The target is an HTH gntR-type domain-containing protein from an unclassified Candidatus Omnitrophota organism, and this sequence may be just one domain of it: MINFSIKFQSGVPIYEQIIYAVKKAIVSEQLRPGDTFPSVRELSKDLRINPNTAQKVIAHLVREKLLIIKPGIGSVVSELKEATDLQRKEILDTEIEKLVVEAKRLLINKKEVIDAVKSHWNLDNEE

The starting design is a 73-residue minibinder: QVSPKRSKAVYALLEEAKESGASVKASKKQVKALAKNKDEYYEFMLLLALILADNEEFFADDDDDDDFFDDDQ

Modelled complex:
Amino acid sequence: MINFSIKFQSGVPIYEQIIYAVKKAIVSEQLRPGDTFPSVRELSKDLRINPNTAQKVIAHLVREKLLIIKPGIGSVVSELKEATDLQRKEILDTEIEKLVVEAKRLLINKKEVIDAVKSHWNLDNEE
Amino acid sequence: QVSPKRSKAVYALLEEAKESGASVKASKKQVKALAKNKDEYYEFMLLLALILADNEEFFADDDDDDDFFDDDQ
């Protein structure tokens, strides 16, 4: 049974929203390396989604190496891996630039952005 | 729930087939032939996802591989 909830938004594929929610649960240590992840049937039931969608979600989490399949046991949460150089550049250059441009366009100052980053970064540590 | 011994045996069969050059389509067909029920079908498809993690064809958005399942939502 999943220990986190997801509020699905219209206009965004359900598949993508579930993958993002799992990633959040992993970085917040709600899902830890070695934890058993729900089966296709359990995930489908818990999130009230089509089993085909649930299978697709789990398969792509395996592809991204966030889950590993242990034959006879099921899906297990994997160890986090260090970013490749390309992944680092995408986060630290491309995505951050997009954030800064939009923040400036909306007249959100640098201090507000930095404070928000600090808040989100430390959210998991206060539990 | 799928038997641990059977799951391991199927994993070995699917892995050997891939190493022998089986196509993605052939491997999916093998899963359909091996699975005795929907739980096994989903389990064996995930074993295949592990084996074919780097294969873009397997992960392509193709909806014609769902012969065991009717939507119940």

The site on the target combines a helical surface (V40, R41, P51, N52, Q55, I58, A59, V62 and R63), strands (L67, I68, I69, G74 and S75) and loop residues (K65, P71 and G72). The binder lays its third helix across this surface, with its first helix beside the target's P71 and G72 and its fourth near the target's R63.

All the structures and binding changes here are computed from predicted interfaces, and none is measured. Each variant makes one or more swaps in the template, meaning the best design so far, and is compared with it.

## Variant 1: A26E, K29S and F59Y

Does binding to the target get worse or better with A26E, K29S and F59Y together?

Prediction: Most likely neither, so the template stays.

Binder positions 26 and 29, in the second helix, make no lasting contact with the target before or after. In the fourth helix, F59 rests against the target's A59, H60 and R63. Tyrosine keeps the aromatic ring and the contacts with A59 and R63, though it lets go of H60. Elsewhere, the binder's Y42 gains a hydrogen bond to the target's N52.

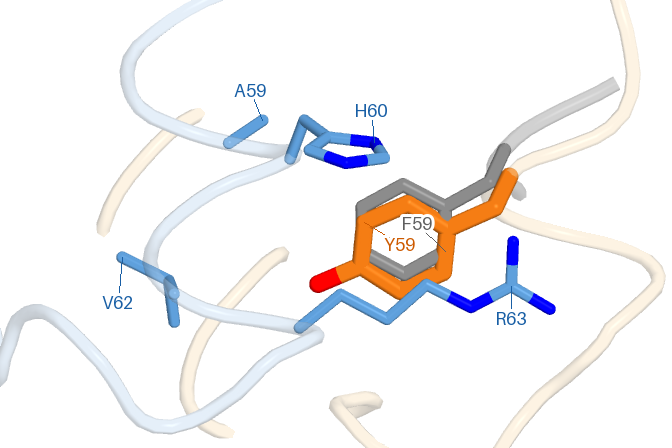
F59Y beside the target's A59, H60, V62 and R63, with the old side chain in gray, the new one in orange and target residues in blue. Dashes in these pictures mark polar contacts in a single prediction; only those that persist from model to model count as bonds in the text.

## Variant 2: E43I, L46A and F69Y

Would E43I, L46A and F69Y be likely to compromise the binder's hold on the target?

Prediction: Yes, and severely. The swaps are dropped.

The model can no longer place the binder reliably, so there are no new contacts to read. In the template's third helix, E43 only grazes the target's G72, while L46 nestles among the target's Q55, I58, A59 and I69. The binder's F69, in a loop, has no regular partner. Shrinking leucine to alanine could leave a hollow in a largely hydrophobic patch, but this variant cannot separate the three swaps.

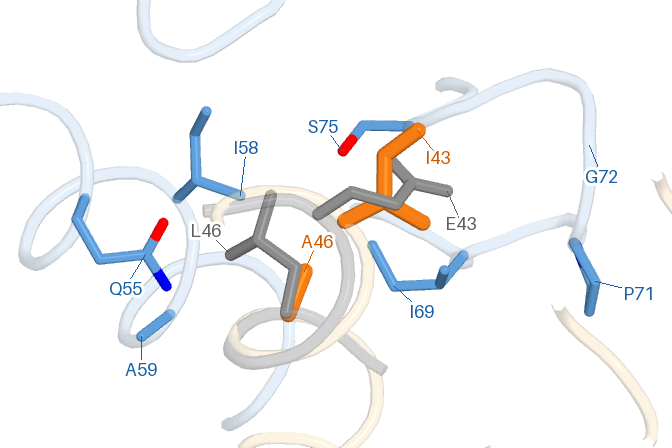
L46A and E43I with the target's Q55, I58, A59, I69, P71, G72 and S75.

## Variant 3: Y11E

What does Y11E do to binding?

Prediction: It leaves binding essentially unchanged, and the template stands.

Y11, in the binder's first helix, leans on the target's P71, a common pairing of an aromatic ring with proline. Glutamate hardly reaches P71, while the binder's E43 picks up a hydrogen bond to the backbone of the target's G72. Either the ring contributes little or the new bond makes up for it.

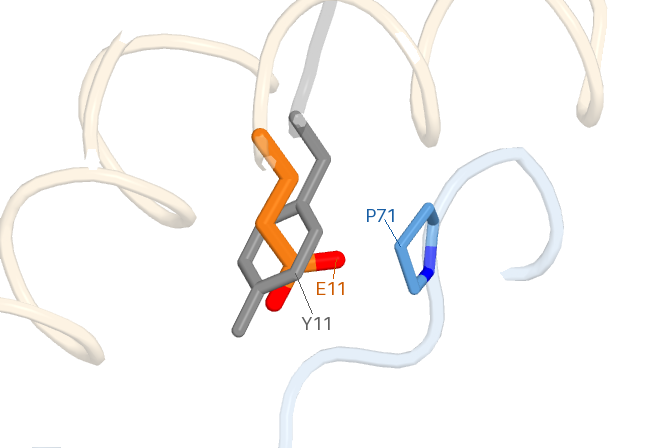
Y11E next to the target's P71.

## Variant 4: D39R

How is binding affected by D39R?

Prediction: It isn't, really. The template keeps D39.

This third-helix aspartate forms a salt bridge with the target's R41. Arginine replaces that attraction with two positive charges close together, and the binder's Y42 gains a hydrogen bond to the target's N52. That even a charge reversal is tolerated suggests the bridge matters little, perhaps because water screens the charges.

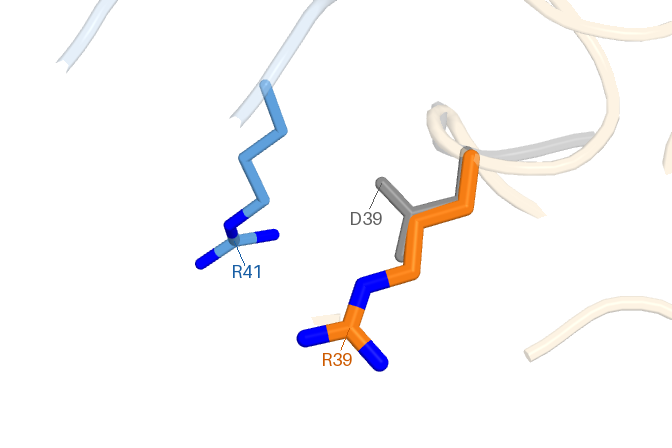
D39R next to the target's R41.

## Variant 5: L46M, F59L and F69R

True or false: L46M, F59L and F69R would cost the binder some of its binding.

Prediction: True, a great deal is lost, and none of the swaps is kept.

No trustworthy arrangement of the complex emerges. The variant changes two of the binder's packing residues at once: L46, against the target's Q55, I58, A59 and I69, and F59, against its A59, H60 and R63. It also puts a charge on loop position 69, which had no stable contact. The replacements at 46 and 59 are still hydrophobic, so shape may be the trouble, but the blame cannot be assigned.

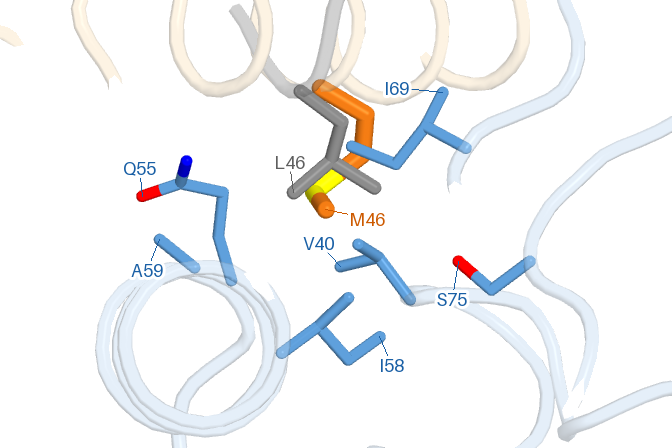
L46M among the target's V40, Q55, I58, A59, I69 and S75.

## Variant 6: D39Q

Does binding get worse or better with D39Q?

Prediction: Most likely neither. The template is unchanged.

Neutral glutamine gives up the salt bridge and only brushes the target's R41. The binder's Y42 settles against the target's N52, while its L50 slips off the target's V62. With negative, positive and neutral side chains all faring alike, charge at binder position 39 appears to count for little.

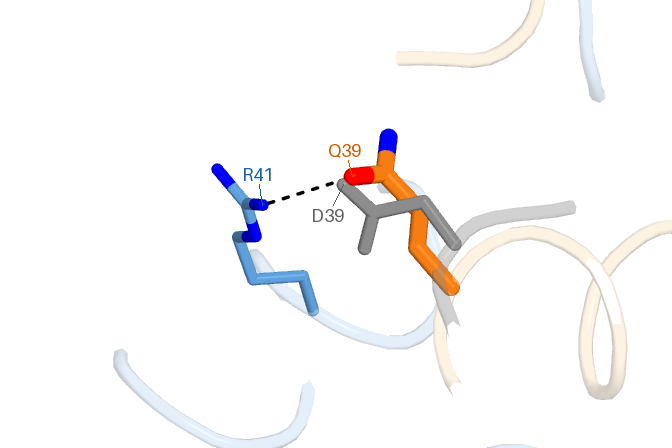
D39Q next to the target's R41.

## Variant 7: D39Q, L46M and D66S

Would D39Q, L46M and D66S together loosen the binder's hold?

Prediction: Yes, probably by a wide margin, so the variant is set aside.

The binder's position on the target becomes uncertain. The swaps touch D39's salt bridge with the target's R41, L46's packing site, and a hydrogen bond from D66, in a binder loop, to the target's N52. D39Q alone is tolerated, which points toward the other two or the combination. Every large predicted loss so far includes a change at binder position 46.

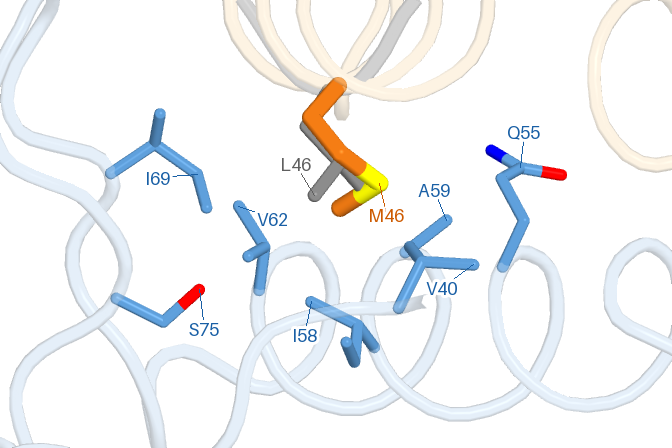
L46M with the target's V40, Q55, I58, A59, V62, I69 and S75.

## Variant 8: L46Y

What does L46Y do to binding?

Prediction: It impairs binding badly. The template keeps its leucine.

This single swap is enough to leave the model without a dependable binding mode. Leucine fits among the target's Q55, I58, A59 and I69, whereas tyrosine brings a larger, rigid ring and a polar hydroxyl. A reasonable inference is that this spot is particular about size and shape.

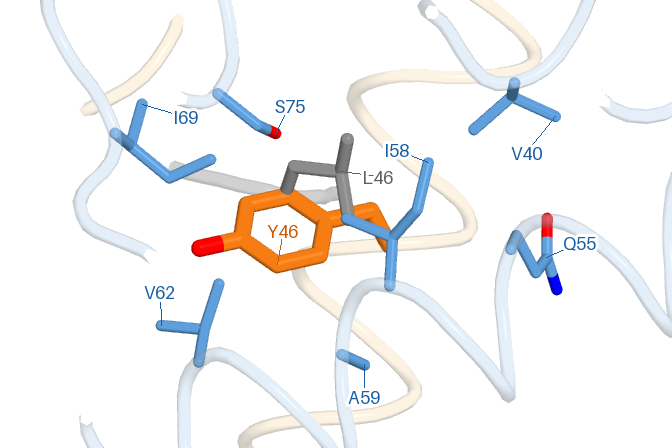
L46Y with the target's V40, Q55, I58, A59, V62, I69 and S75.

## Variant 9: L47V

How is binding affected by L47V?

Prediction: Hardly at all, and the swap is not carried forward.

L47, the next residue along the binder's third helix, lies against the target's P71, and the shorter valine preserves that nonpolar contact. The binder also gains a hydrogen bond from Y42 to the target's N52 and a salt bridge from D54 to the target's K65. Extra contacts in a model do not necessarily add up to a better design.

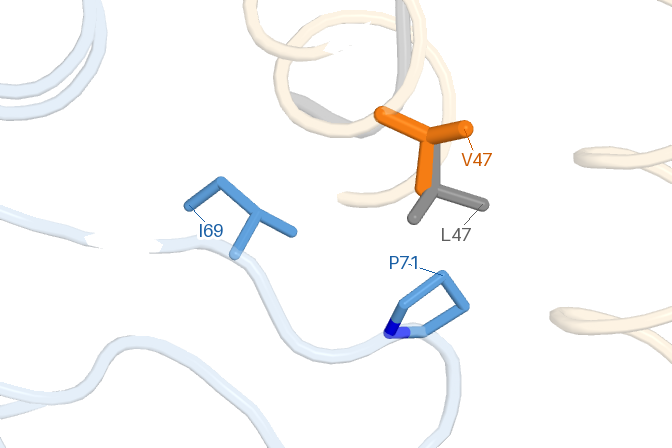
L47V near the target's I69 and P71.

## Variant 10: Y11G

True or false: Y11G would cost the binder some of its binding.

Prediction: False; binding is retained at about the same level. The template stays.

Glycine removes the side chain that touched the target's P71, and the binder repositions. Its S7 loses a hydrogen bond to the backbone of the target's G72, and its L50 leaves the target's I69. In exchange, the binder's E43 bonds to that same G72 backbone and its E56 forms a salt bridge with the target's R63. As with Y11E, the ring seems dispensable.

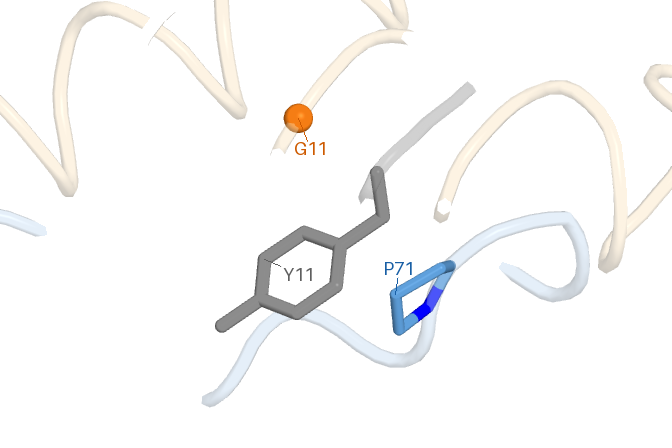
Y11G next to the target's P71.

## Variant 11: E43Y

Is binding worse or better with E43Y?

Prediction: Most likely neither, so E43 remains.

The binder's glutamate just skims the target's G72, while tyrosine reaches the hydrophobic I69. However, the binder's K8 and Y11 both lose touch with the target's P71. Packing gained in one place may simply be offset in another.

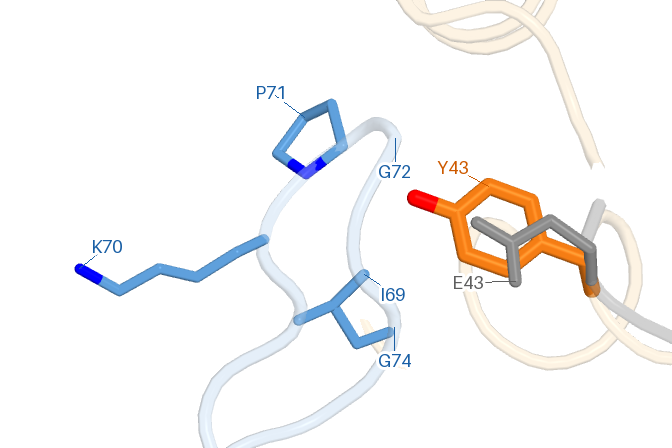
E43Y with the target's I69, K70, P71, G72 and G74.

## Variant 12: L46M

Would L46M on its own compromise the binder's hold?

Prediction: Yes, it likely would. The swap is dropped.

Again the model cannot settle on how the binder sits. Methionine is hydrophobic and close to leucine in size, but it is unbranched and more flexible, so it may fill the space among the target's Q55, I58, A59 and I69 less snugly. The predicted loss is smaller than in variants 5 and 7, suggesting that their other swaps add to the damage.

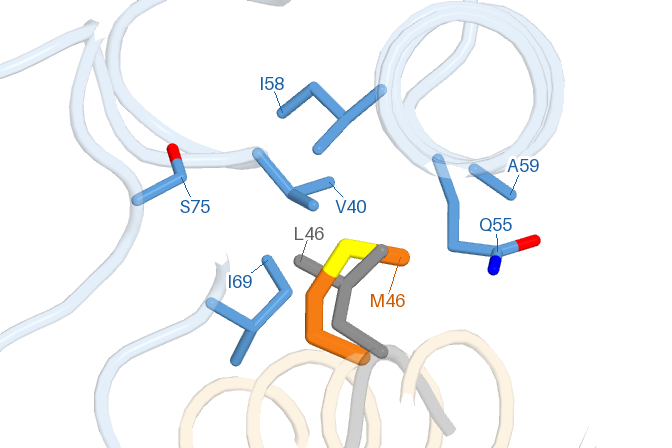
L46M surrounded by the target's V40, Q55, I58, A59, I69 and S75.

## Variant 13: D54P

What does D54P do to binding?

Prediction: It leaves binding about where it was, and the template stands.

D54, in the loop after the binder's third helix, has no persistent target contact. With proline, which restricts the backbone, the binder shifts and this position makes a backbone hydrogen bond to the target's R63. The binder's K38 meets the target's R41, and its M45 makes a backbone hydrogen bond to the target's Q55. Meanwhile, its Y42 and F59 come away from the target's Q55 and A59, respectively, in what looks like an even trade.

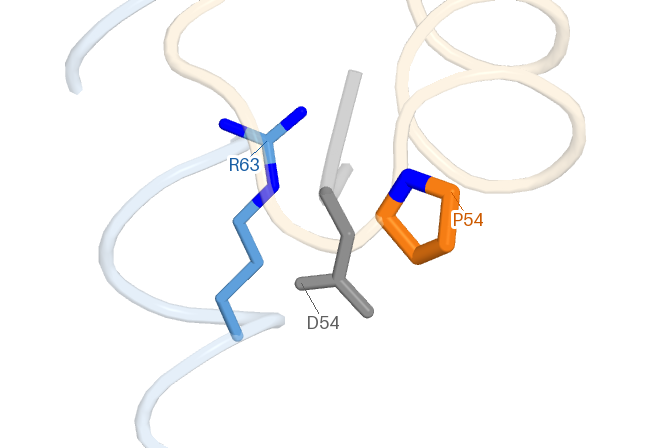
D54P near the target's R63, with the old binder laid onto the new pose.

## Variant 14: D66A

How is binding affected by D66A?

Prediction: Positively. This variant becomes the template.

The binder's D66 gives up its hydrogen bond to the target's N52. Alanine makes only glancing contact there, and the binder's Y42 now rests against N52. That Y42 contact also appears with D39Q without a predicted benefit, so the contacts don't fully explain the result. Possibly the bond never repaid the cost of stripping water from a charged group and pinning down an acidic loop.

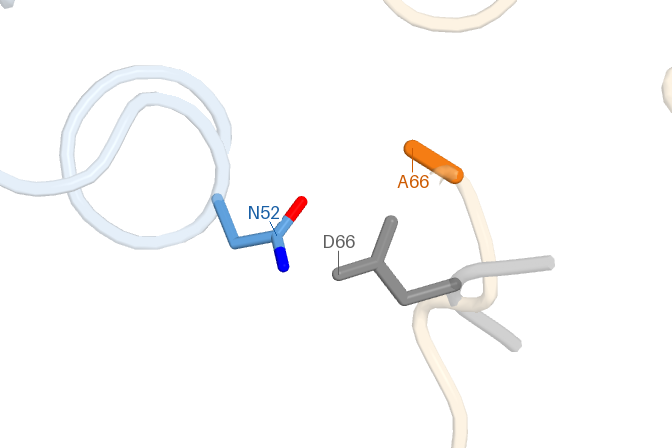
D66A next to the target's N52.

## Variant 15: L47Y

True or false: L47Y would cost the binder some of its binding.

Prediction: True, binding weakens. The template remains the D66A design.

Leucine touches the target's P71, but tyrosine finds no steady partner and the binder moves. Its Y42, A49 and F59 lose their contacts with the target's N52, A59 and R63, respectively. New contacts, from the binder's S7 to P71, E43 to the G72 backbone and F59 to K56, apparently fail to compensate. In these surroundings, the larger ring seems hard to accommodate.

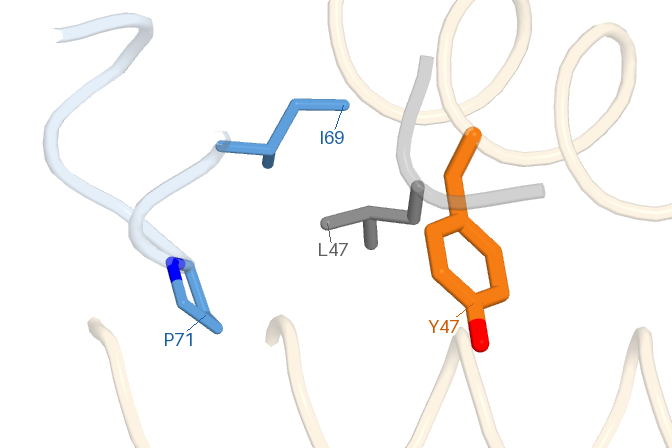
L47Y near the target's I69 and P71.

## Variant 16: L50Q

Does binding get worse or better with L50Q?

Prediction: Much better, most likely. L50Q joins D66A in the template.

L50, in the binder's third helix, sits against the target's V62 and I69. Glutamine still lies along I69 and adds a hydrogen bond to its backbone, while the binder's A53 comes into contact with V62. The target's I69 belongs to a strand, where an available backbone group offers a partner that leucine cannot use. Glutamine probably suits the spot because its carbon chain can pack while its amide makes that bond.

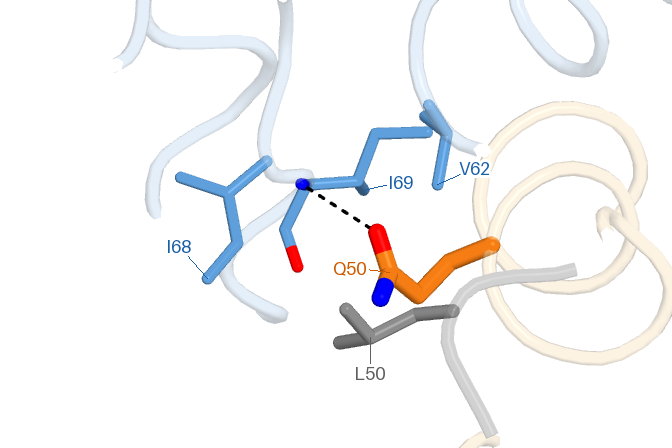
L50Q with the target's V62, I68 and I69.

## Variant 17: S7A, L47Y and D72N

Would S7A, L47Y and D72N be likely to compromise the binder's hold?

Prediction: Unlikely; the hold would probably tighten. All three swaps are carried forward.

In the binder's first helix, S7A trades a hydrogen bond to the backbone of the target's G72 for packing against P71. The binder shifts, and this time Y47 lands on the target's I69, as does the binder's Y11. The binder's A53 leaves the target's V62 and makes a backbone hydrogen bond to R63. Loop position 72 of the binder has no lasting contact as either aspartate or asparagine.

L47Y was unfavorable in variant 15, so Q50 or the accompanying swaps may allow the ring a better seat. No single swap can be credited with the predicted gain.

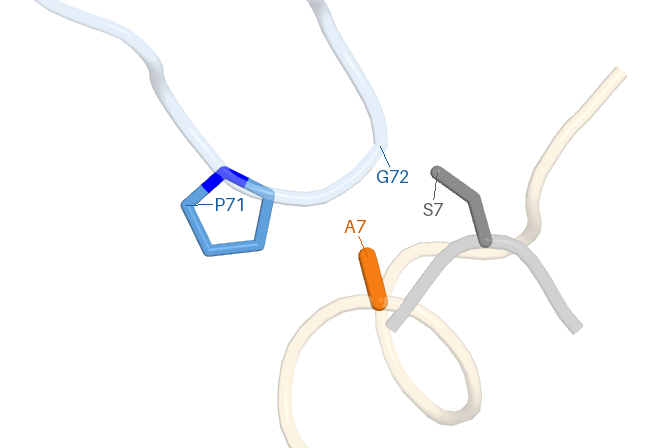
S7A beside the target's P71 and G72.

## What the target wants

The best design overall is variant 17, which carries S7A, L47Y, L50Q, D66A and D72N. It has a confidently modelled interface and is predicted to bind far better than the starting design: QVSPKRAKAVYALLEEAKESGASVKASKKQVKALAKNKDEYYEFMLYLAQILADNEEFFADDDDDADFFDDNQ

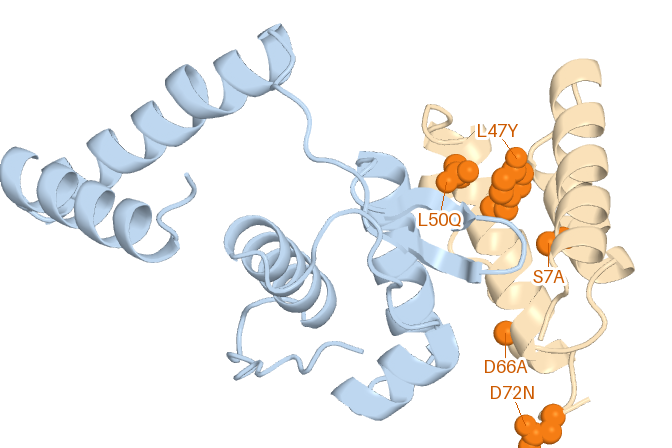
The final complex, with the target in pale blue, the binder in pale orange and the side chains that differ from the start as orange spheres.

The predictions favor an interface built on the binder's third helix. Position 46 wants leucine against the target's Q55, I58, A59 and I69. Position 50 does best with glutamine, which in the final model touches the target's V62 and I69 and hydrogen bonds to the I69 backbone. The binder's Y42 covers the target's V40, P51 and Q55 and bonds to N52, though it is never swapped, so its importance is untested.

Around this core, the models favor alanine over aspartate at binder position 66. Position 59 keeps an aromatic ring against the target's A59 and R63, and position 47 accepts leucine or valine near the target's P71. Binder positions 11, 39, 43 and 54 tolerate the single swaps tried, so they look like lower priorities.

The predictions argue against replacing L46, even with methionine, and against adding tyrosine at binder position 47 in isolation, since it succeeds here only alongside A7, Q50 and N72. They also discourage judging a polar contact by its presence alone: the bond to the target's I69 backbone comes with a large predicted gain, while the salt bridge to its R41 appears optional.